The target is an ABC transporter ATP-binding protein from Bacilli.

Target sequence: MDIPLFPEQPGQVSNGARWHARLAILLSAPLNWLPPSMIEKILSRLTRSYPSASKEQVQVIRDAVCTVSKRCRSQEGCLRRSLAVVVATWLKRRSVSWCTGYALEPFRAHAWVELNGVPVGEPDEISLYSKVISVPNFGEEIAEKYGE

Starting minibinder sequence: DYLEHLKALVAAAKREEGEGGYKGPEVTEENAKEAAKDLYNYIKKKYKDPKKASNNKAALKVILLKLLEKAQ

The two are predicted to dock like this:
């Protein structure tokens, strides 16, 4: 990734949120080493378990993850960060969708989370990415399933 | 759709700076599996050097492995 994607405010996170994030990072760590089909299968079960989180809730979780983990807040850490955010949201009995994709000029890959098709905590340039993997959450209203 | 993603990634890899950019096969429907495998091996080898590692190599690896799975 040539252009950094940063969390907004990693330093304003309560102690409870920090411990929650550490647990989520620990539990999500093995996912980083799995093939994509297994990642999709596991995440699909997590994202189908609970109704959608709010944007504010996901942002707080993302900030906490980035506060406690230098790796997760780095540009190289988008896979780790996004996976941790999904698991952290699941631990709160809510869900968020998960995506990976690429952009060209220059070529770069990224992984992130969305609510109702809207990326959370990503700069506007995320709209340039073409999604390759998308794991929708069950509580999210999906236009293809309910609105068509 | 995955074929178009694979074509785009191969084209991008061929446009990379420097002598000896990616020289793998052009993507066709018939060679998609081999093209995906070849690109994956190229990217894996290219990013072994920590000083030349590109951003988001973990996400790139996941994407390429997904495309390889679909090409089977």
């Amino acid at each position: 990734m040539d252009i950094p994607l940063f969390p907004e405010q990693p330093g304003q996170v309560s102690n409870g949120a920090r411990w929650h994030a550490r647990l989520a990072i620990l539990l999500s760590a093995p996912l980083n080493w799995l093939p994509p089909s297994m990642i999709e299968k596991i995440l699909s079960r997590l994202t189908r378990s609970y109704p959608s989180a709010s944007k504010e809730q996901v942002q707080v979780i993302r900030d906490a993850v980035c506060t406690v983990s230098k790796r997760c807040r780095s540009q190289e850490g988008c896979l780790r960060r996004s996976l941790a955010v999904v698991v952290a949201t699941w631990l709160k009995r809510r869900s968020v969708s998960w995506c990976t994709g690429y952009a060209l000029e220059p070529f770069r890959a990224h992984a992130w989370v969305e609510l109702n098709g809207v990326p959370v905590g990503e700069p506007d340039e995320i709209s340039l990415y073409s999604k390759v993997i998308s794991v929708p959450n069950f509580g999210e209203e999906i236009a293809e399933k309910y609105g068509e | 759709d995955y074929l178009e993603h694979l074509k785009a990634l191969v084209a991008a890899a061929k446009r990379e700076e420097g002598e000896g950019g990616y020289k793998g096969p052009e993507v066709t429907e018939e060679n998609a599996k081999e093209a995906a495998k070849d690109l994956y091996n190229y990217i894996k080898k290219k990013y072994k050097d920590p000083k030349k590692a590109s951003n988001n190599k973990a996400a790139l690896k996941v994407i390429l492995l997904k495309l390889l799975e679909k090409a089977q």

Every structure and binding outcome here comes from a computed prediction of the interface, not from measurement.

## Design 1: H5W, K66M

After H5W and K66M, the binder is predicted to bind far more loosely. In the starting sequence, H5 hydrogen bonds to target Y102 and the K131 backbone, while binder K66 forms a salt bridge with target E40. Tryptophan may crowd the first site, and methionine lacks the charge for the second. The variant cannot be placed reliably on the target, so both explanations are tentative. The starting binder remains the parent sequence.

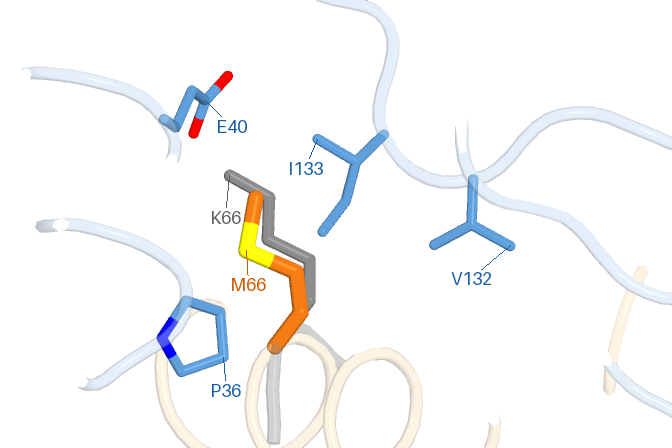
K66M is shown with the old side chain in gray, the new one in orange and target P36, E40, V132 and I133 in blue. Only one of the repeated predictions is pictured each time, with dashes for its possible hydrogen bonds; some don't hold up in repeat predictions, and the text doesn't count them.

## Design 2: N55K, K57F

The N55K, K57F variant's predicted affinity for the target increases. In the loop before helix 3, binder N55 grazes target Q75 and E76, and the lysine grazes only E76. Binder position 57 has no lasting contact before or after. Elsewhere, binder A8 gains packing against target L104, while binder N56 loses packing against target A109. These shifts do not clearly explain the gain. Both replacements enter the parent sequence.

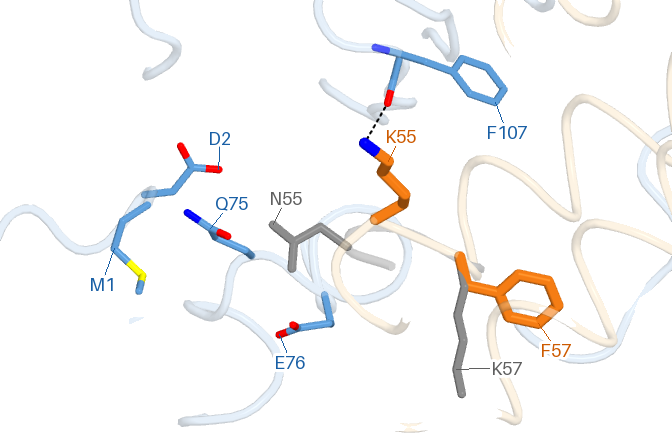
N55K and K57F are shown with target Q75, E76 and F107.

## Design 3: K55Q, L65A, K66R, E69L

Variant K55Q, L65A, K66R, E69L, assessed against the target, shows a large predicted loss in affinity. Q55 gains a hydrogen bond to target Q75, and the binder's A65 and R66 keep their links to target P36 and E40, respectively. Binder L69, however, loses the hydrogen bond to the target's S37 backbone, and binder A8 lifts off target Y102 and L104. Those losses may outweigh the new bond. The parent sequence stands.

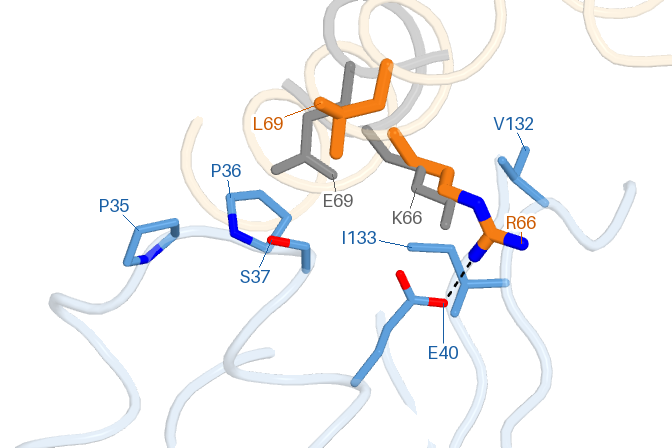
K66R and E69L are shown with target P36, S37, E40 and I133.

## Design 4: L60F, I63G

After L60F and I63G, the binder is expected to bind much more weakly. Both positions lie in helix 3, where L60 rests on target F107 and A109, and binder I63 covers target T100, G101 and V132. Glycine removes that nonpolar cover and tends to destabilize helices, while phenylalanine adds bulk one turn away. Either could be responsible, and no dependable bound structure emerges. Neither replacement is kept.

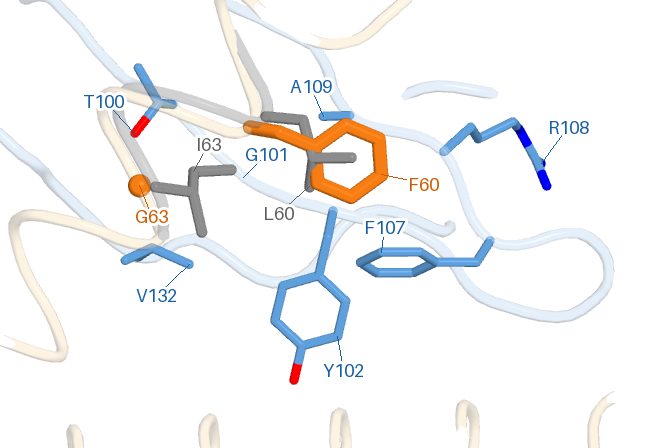
L60F and I63G are shown with target T100, G101, F107, A109 and V132.

## Design 5: A58I, I63W

The A58I, I63W variant's predicted affinity falls sharply. In the parent sequence, A58 touches target L79, and binder I63 lies against the target's strands at T100, G101 and V132. A tryptophan ring may be too large for that space, although the variant's placement is uncertain and A58I could contribute. The parent sequence is unchanged.

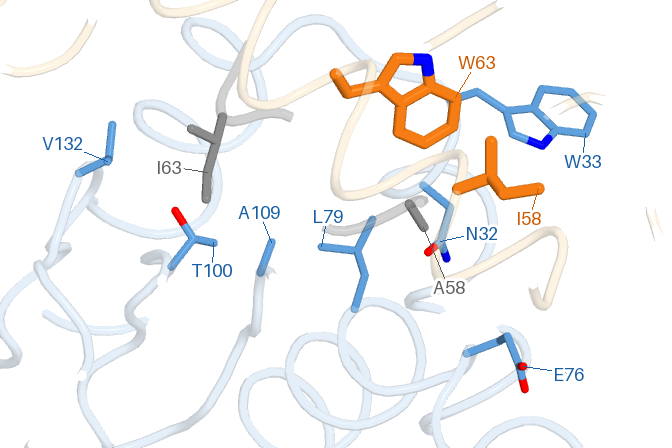
I63W and A58I are laid onto the parent's pose, with target L79, T100, A109 and V132.

## Design 6: A8E, A13V, A36V, I43V

Variant A8E, A13V, A36V, I43V shows a computed gain in affinity. In helix 1, E8 trades alanine's packing against target Y102 for a hydrogen bond and still touches target L104. Binder V13 settles against target F107, which alanine hardly reaches. The two new valines in helix 2 make no persistent target contact.

Binder Y47 also comes to rest on target F107, and binder K55 forms a backbone-to-backbone hydrogen bond with target A109. Better enclosure of the F107 ring plausibly helps, but no single replacement can take the credit. All four join the parent sequence.

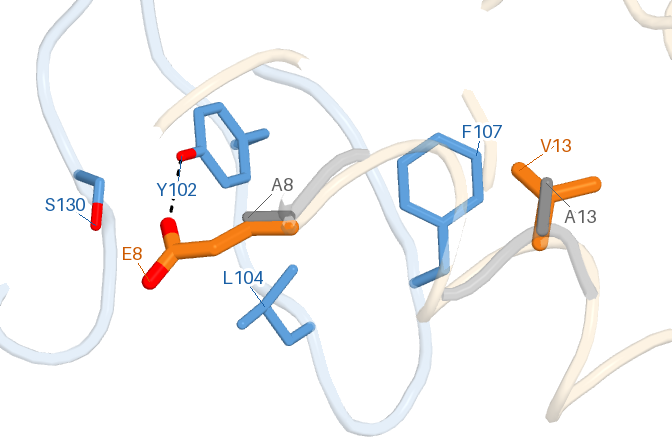
A8E and A13V are shown with target Y102, L104 and F107.

## Design 7: V62I, L65I

After V62I and L65I, the binder is predicted to bind about as before. Position 62 still meets target P36 and L79, and position 65 still meets target P36, though binder Y47 slips off target F107. This nonpolar patch seems to tolerate modest changes in aliphatic shape without rewarding them. The parent sequence keeps V62 and L65.

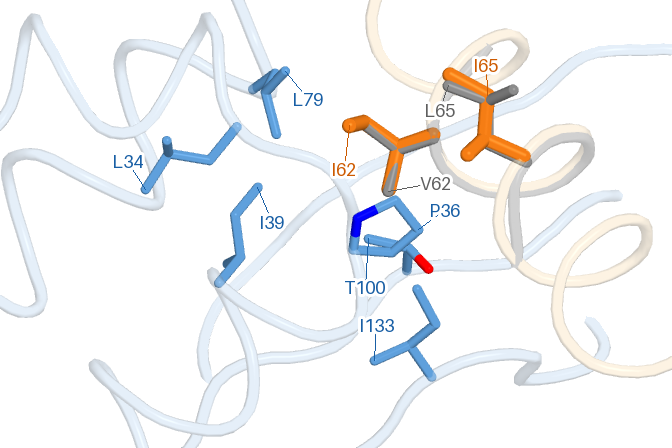
V62I and L65I are shown with target P36, I39 and L79.

## Design 8: A53H, E69Y

The A53H, E69Y variant's modelled affinity drops steeply. The binder's loop residue A53 leans on target E76. Near the end of helix 3, binder E69 lies against target P36 and S37, hydrogen bonding to the serine's side chain and backbone. Neither new residue holds a target contact. A carboxylate can accept bonds from a hydroxyl and a backbone amide at once, which tyrosine probably cannot reproduce here. Both replacements are dropped.

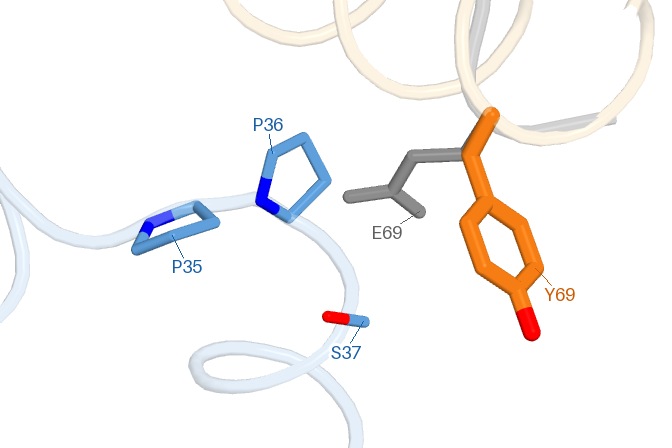
E69Y is shown with target P35, P36 and S37.

## Design 9: Y2F, E8A, K55E, F57K

Variant Y2F, E8A, K55E, F57K, evaluated against the target, shows a predicted loss in affinity. A8 gives up the hydrogen bond to target Y102. In the parent sequence, K55 now lies along target F107 and bonds to the backbones of target F107 and A109, whereas glutamate only skims nearby residues. Binder positions 2 and 57 have little or no contact either way, so the lost bonds are the likelier cause. The parent sequence stays.

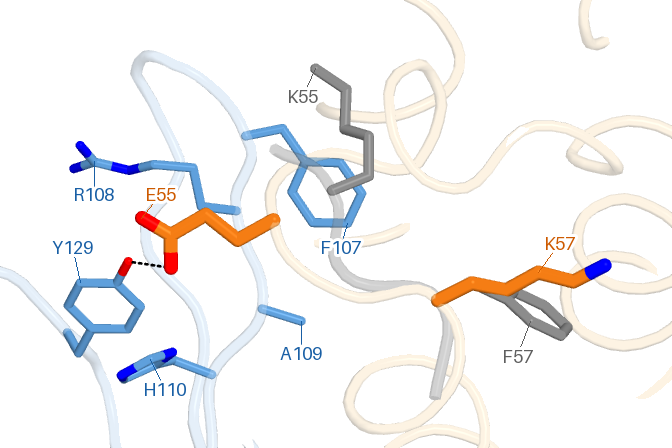
K55E and F57K are shown with target F107, R108 and A109.

## Design 10: S54L, A58Y

After S54L and A58Y, the binder is predicted to bind more tightly. Loop residue L54 only brushes target Q75, E76 and R108, much as serine brushes the last two. Binder Y58 sits against target L79, as alanine does. The larger side chain may bury more of that leucine, but the packing partners are unchanged and do not show which replacement helps. Both pass into the parent sequence.

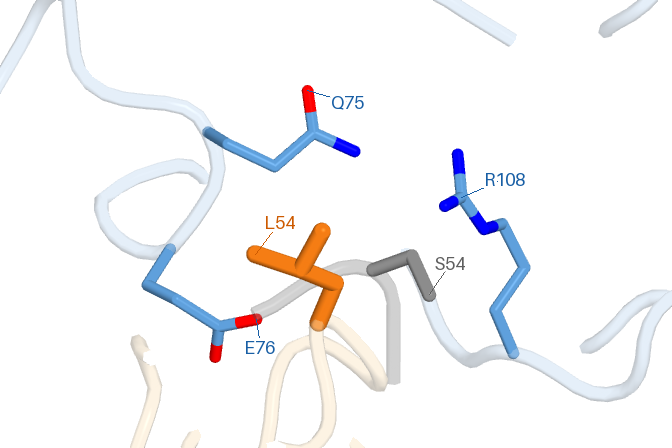
S54L is shown with target Q75, E76 and R108.

## Design 11: A59L, I63Y

The A59L, I63Y variant's expected affinity decreases greatly. Binder A59 fits against target A109 and H110, and one turn later binder I63 meets target T100, G101 and V132. Enlarging both side chains may push helix 3 away from these strands, although there is no trustworthy model of the complex to confirm it. Neither replacement is carried forward.

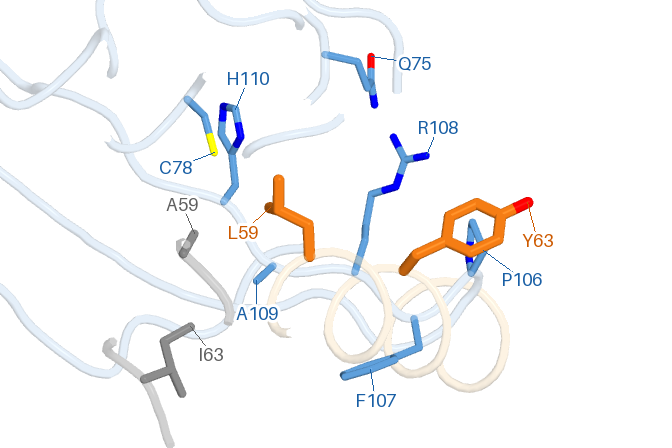
I63Y and A59L are laid onto the parent's pose, with target C78, F107, A109 and H110.

## Design 12: F57Y, A59V, L65E, E69M

Variant F57Y, A59V, L65E, E69M shows a large computed loss in affinity. Position 57 loses a backbone hydrogen bond to target E76, and binder M69 touches target S37 without glutamate's hydrogen bonds. The binder's V59 and E65 keep their partners, though E65 puts a charge beside nonpolar target P36. Binder V13, P50 and L60 also lose packing, suggesting that the whole interface sits less snugly. The parent sequence is retained.

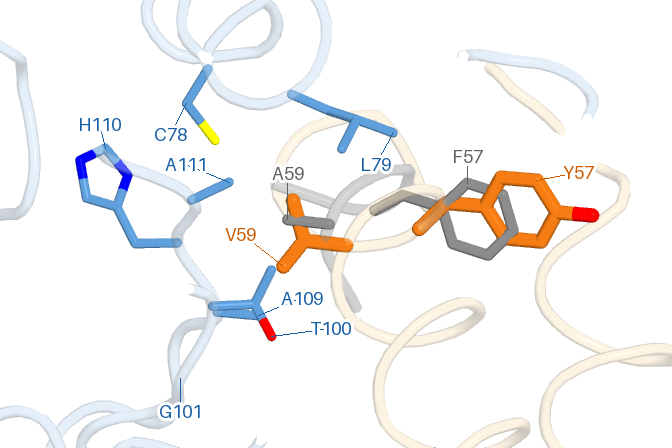
A59V and F57Y are shown with target C78, L79, A109 and H110.

## Design 13: H5D, A59E, L65V, K66R

After H5D, A59E, L65V and K66R, the binder is expected to bind far less tightly. Aspartate removes the ring that H5 lays against target Y102 and V132. Glutamate brings length and charge to where binder A59 meets target A109 and H110, and burying a charge is costly. These look more disruptive than the conservative replacements at 65 and 66, but the variant has no reliable placement to inspect. All four are discarded.

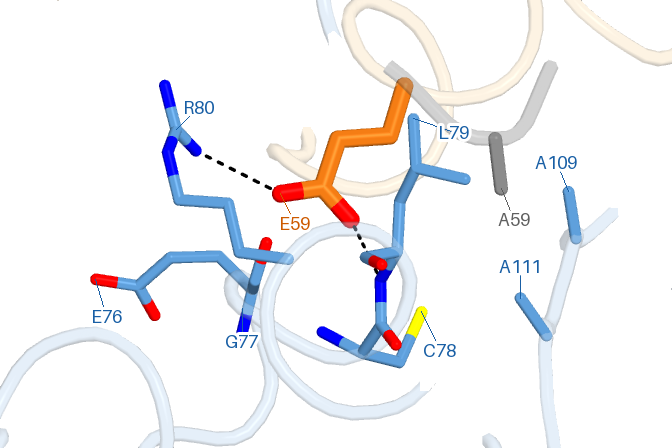
A59E is shown with target C78, L79, A109 and A111.

## Design 14: K55Q, K66Y

The K55Q, K66Y variant's predicted affinity decreases. Q55 bonds to target Q75 but gives up lysine's links to target E76, F107 and A109, and neighbouring binder N56 loses its own bond to the target's A109 backbone. Binder Y66 lies against target P36, V132 and I133 but cannot form the salt bridge with E40. The new contacts apparently do not repay the lost polar ones. The parent sequence keeps both lysines.

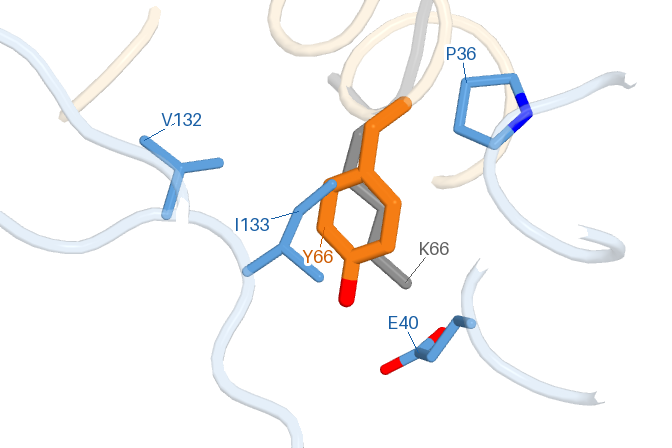
K66Y is shown with target P36, E40, V132 and I133.

## Design 15: L9F, L54K

Variant L9F, L54K, modelled against the target, shows a large loss in predicted affinity. In helix 1, F9 contacts target Y102 and F107 just as leucine does. Binder K54 stays at the fringe, near target E76, and binder E8 loses packing against target L104. The rigid phenyl ring may displace helix 1, but these small contact changes do not explain so large a loss. The parent sequence stands.

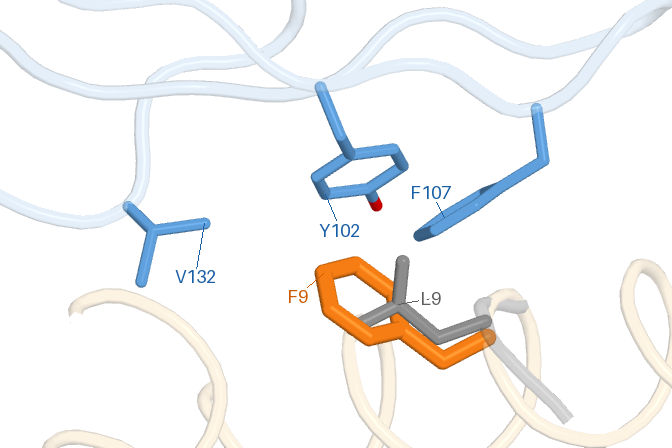
L9F is shown with target Y102, F107 and V132.

## Design 16: E16Q, K55Y

After E16Q and K55Y, the binder is predicted to bind more loosely. Q16 preserves glutamate's packing against target F107 and the hydrogen bond to its backbone. Binder Y55 keeps the backbone pairing with target A109 but loses target E76 and F107, and binder P50 also parts from target E76. This points tentatively to position 55, where lysine's flexible chain can lie along the target's ring while its amine reaches the backbone. Neither replacement is kept.

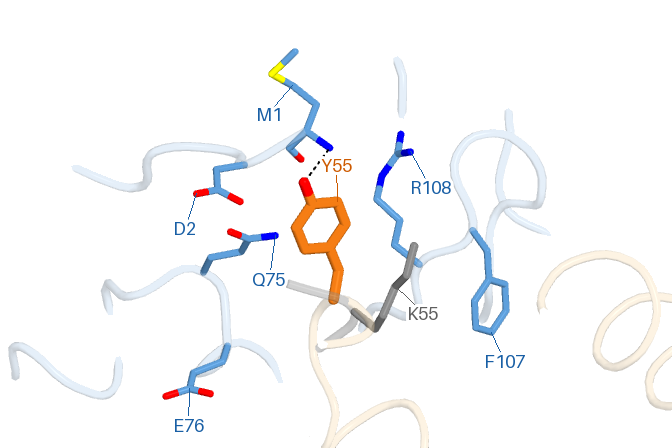
K55Y is shown with target E76, F107 and R108.

## Design 17: R15F, E69Y

The R15F, E69Y variant's computed affinity is much lower. Binder R15 only skirts target L104 and E105, and phenylalanine makes no lasting contact. The binder adopts a different pose, with Y69 against target N32 and W33 and the hydrogen bonds to target S37 gone. Every design that replaces E69 fares much worse, which suggests an anchoring role, though each also carries other replacements. The parent sequence is unchanged.

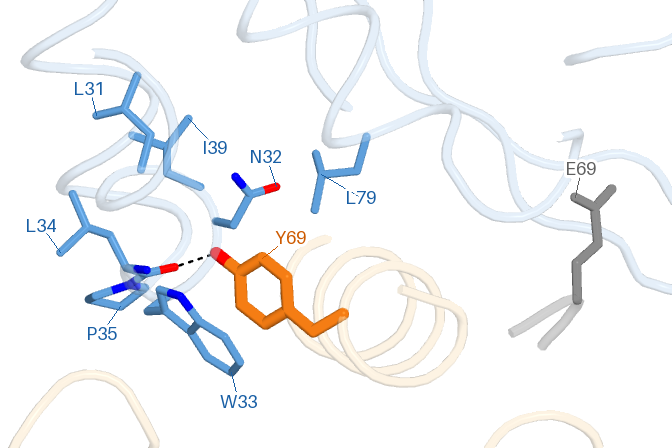
E69Y is shown with the old binder laid onto the new pose, alongside target N32, W33, L34 and P35.

## What the predictions favor

The best sequence overall is design 10, which carries A8E, A13V, A36V, I43V, S54L, N55K, K57F and A58Y. It is predicted to bind far better than the starting binder, with a confidently modelled interface.

Final sequence: DYLEHLKELVAAVKREEGEGGYKGPEVTEENAKEAVKDLYNYVKKKYKDPKKALKNFYALKVILLKLLEKAQ

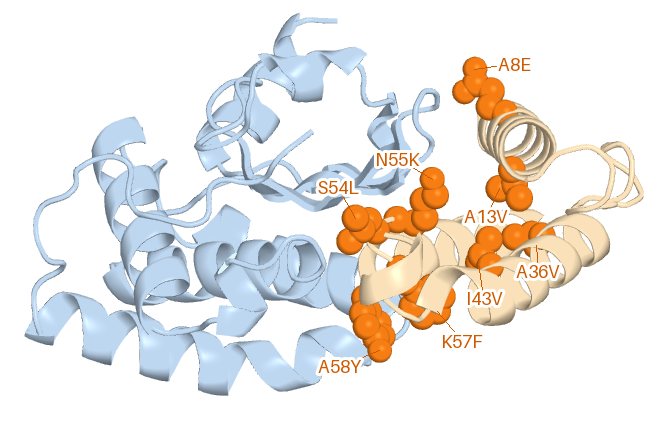
The final complex is shown with the target in pale blue, the binder in pale orange and the side chains that differ from the start as orange spheres.

The predictions favor a binder that surrounds the target's Y102 and F107. The binder's H5 and E8 supply hydrogen bonds to the tyrosine, and aliphatic L9 touches both rings. Binder A12, V13, E16, Y47, K55 and L60 gather around the phenylalanine. In the binder's loop, K55 and N56 add hydrogen bonds to target E76 and A109.

Along helix 3, the favored pattern is a small A59 against target A109 and H110, and a medium, branched I63 over target T100, G101 and V132. Binder Y58, V62 and L65 provide hydrophobic cover for the patch formed by target L79 and P36, with isoleucine tolerated at 62 and 65. The helix ends with a positive K66 for target E40 and a carboxylate, E69, for target S37.

The predictions disfavor added bulk at binder positions 5, 9, 59, 60 and 63, glycine at 63, acidic residues at 5 and 59, and the loss of K55, K66 or E69. Because every design changes several residues together, these preferences are inferences from combinations of replacements.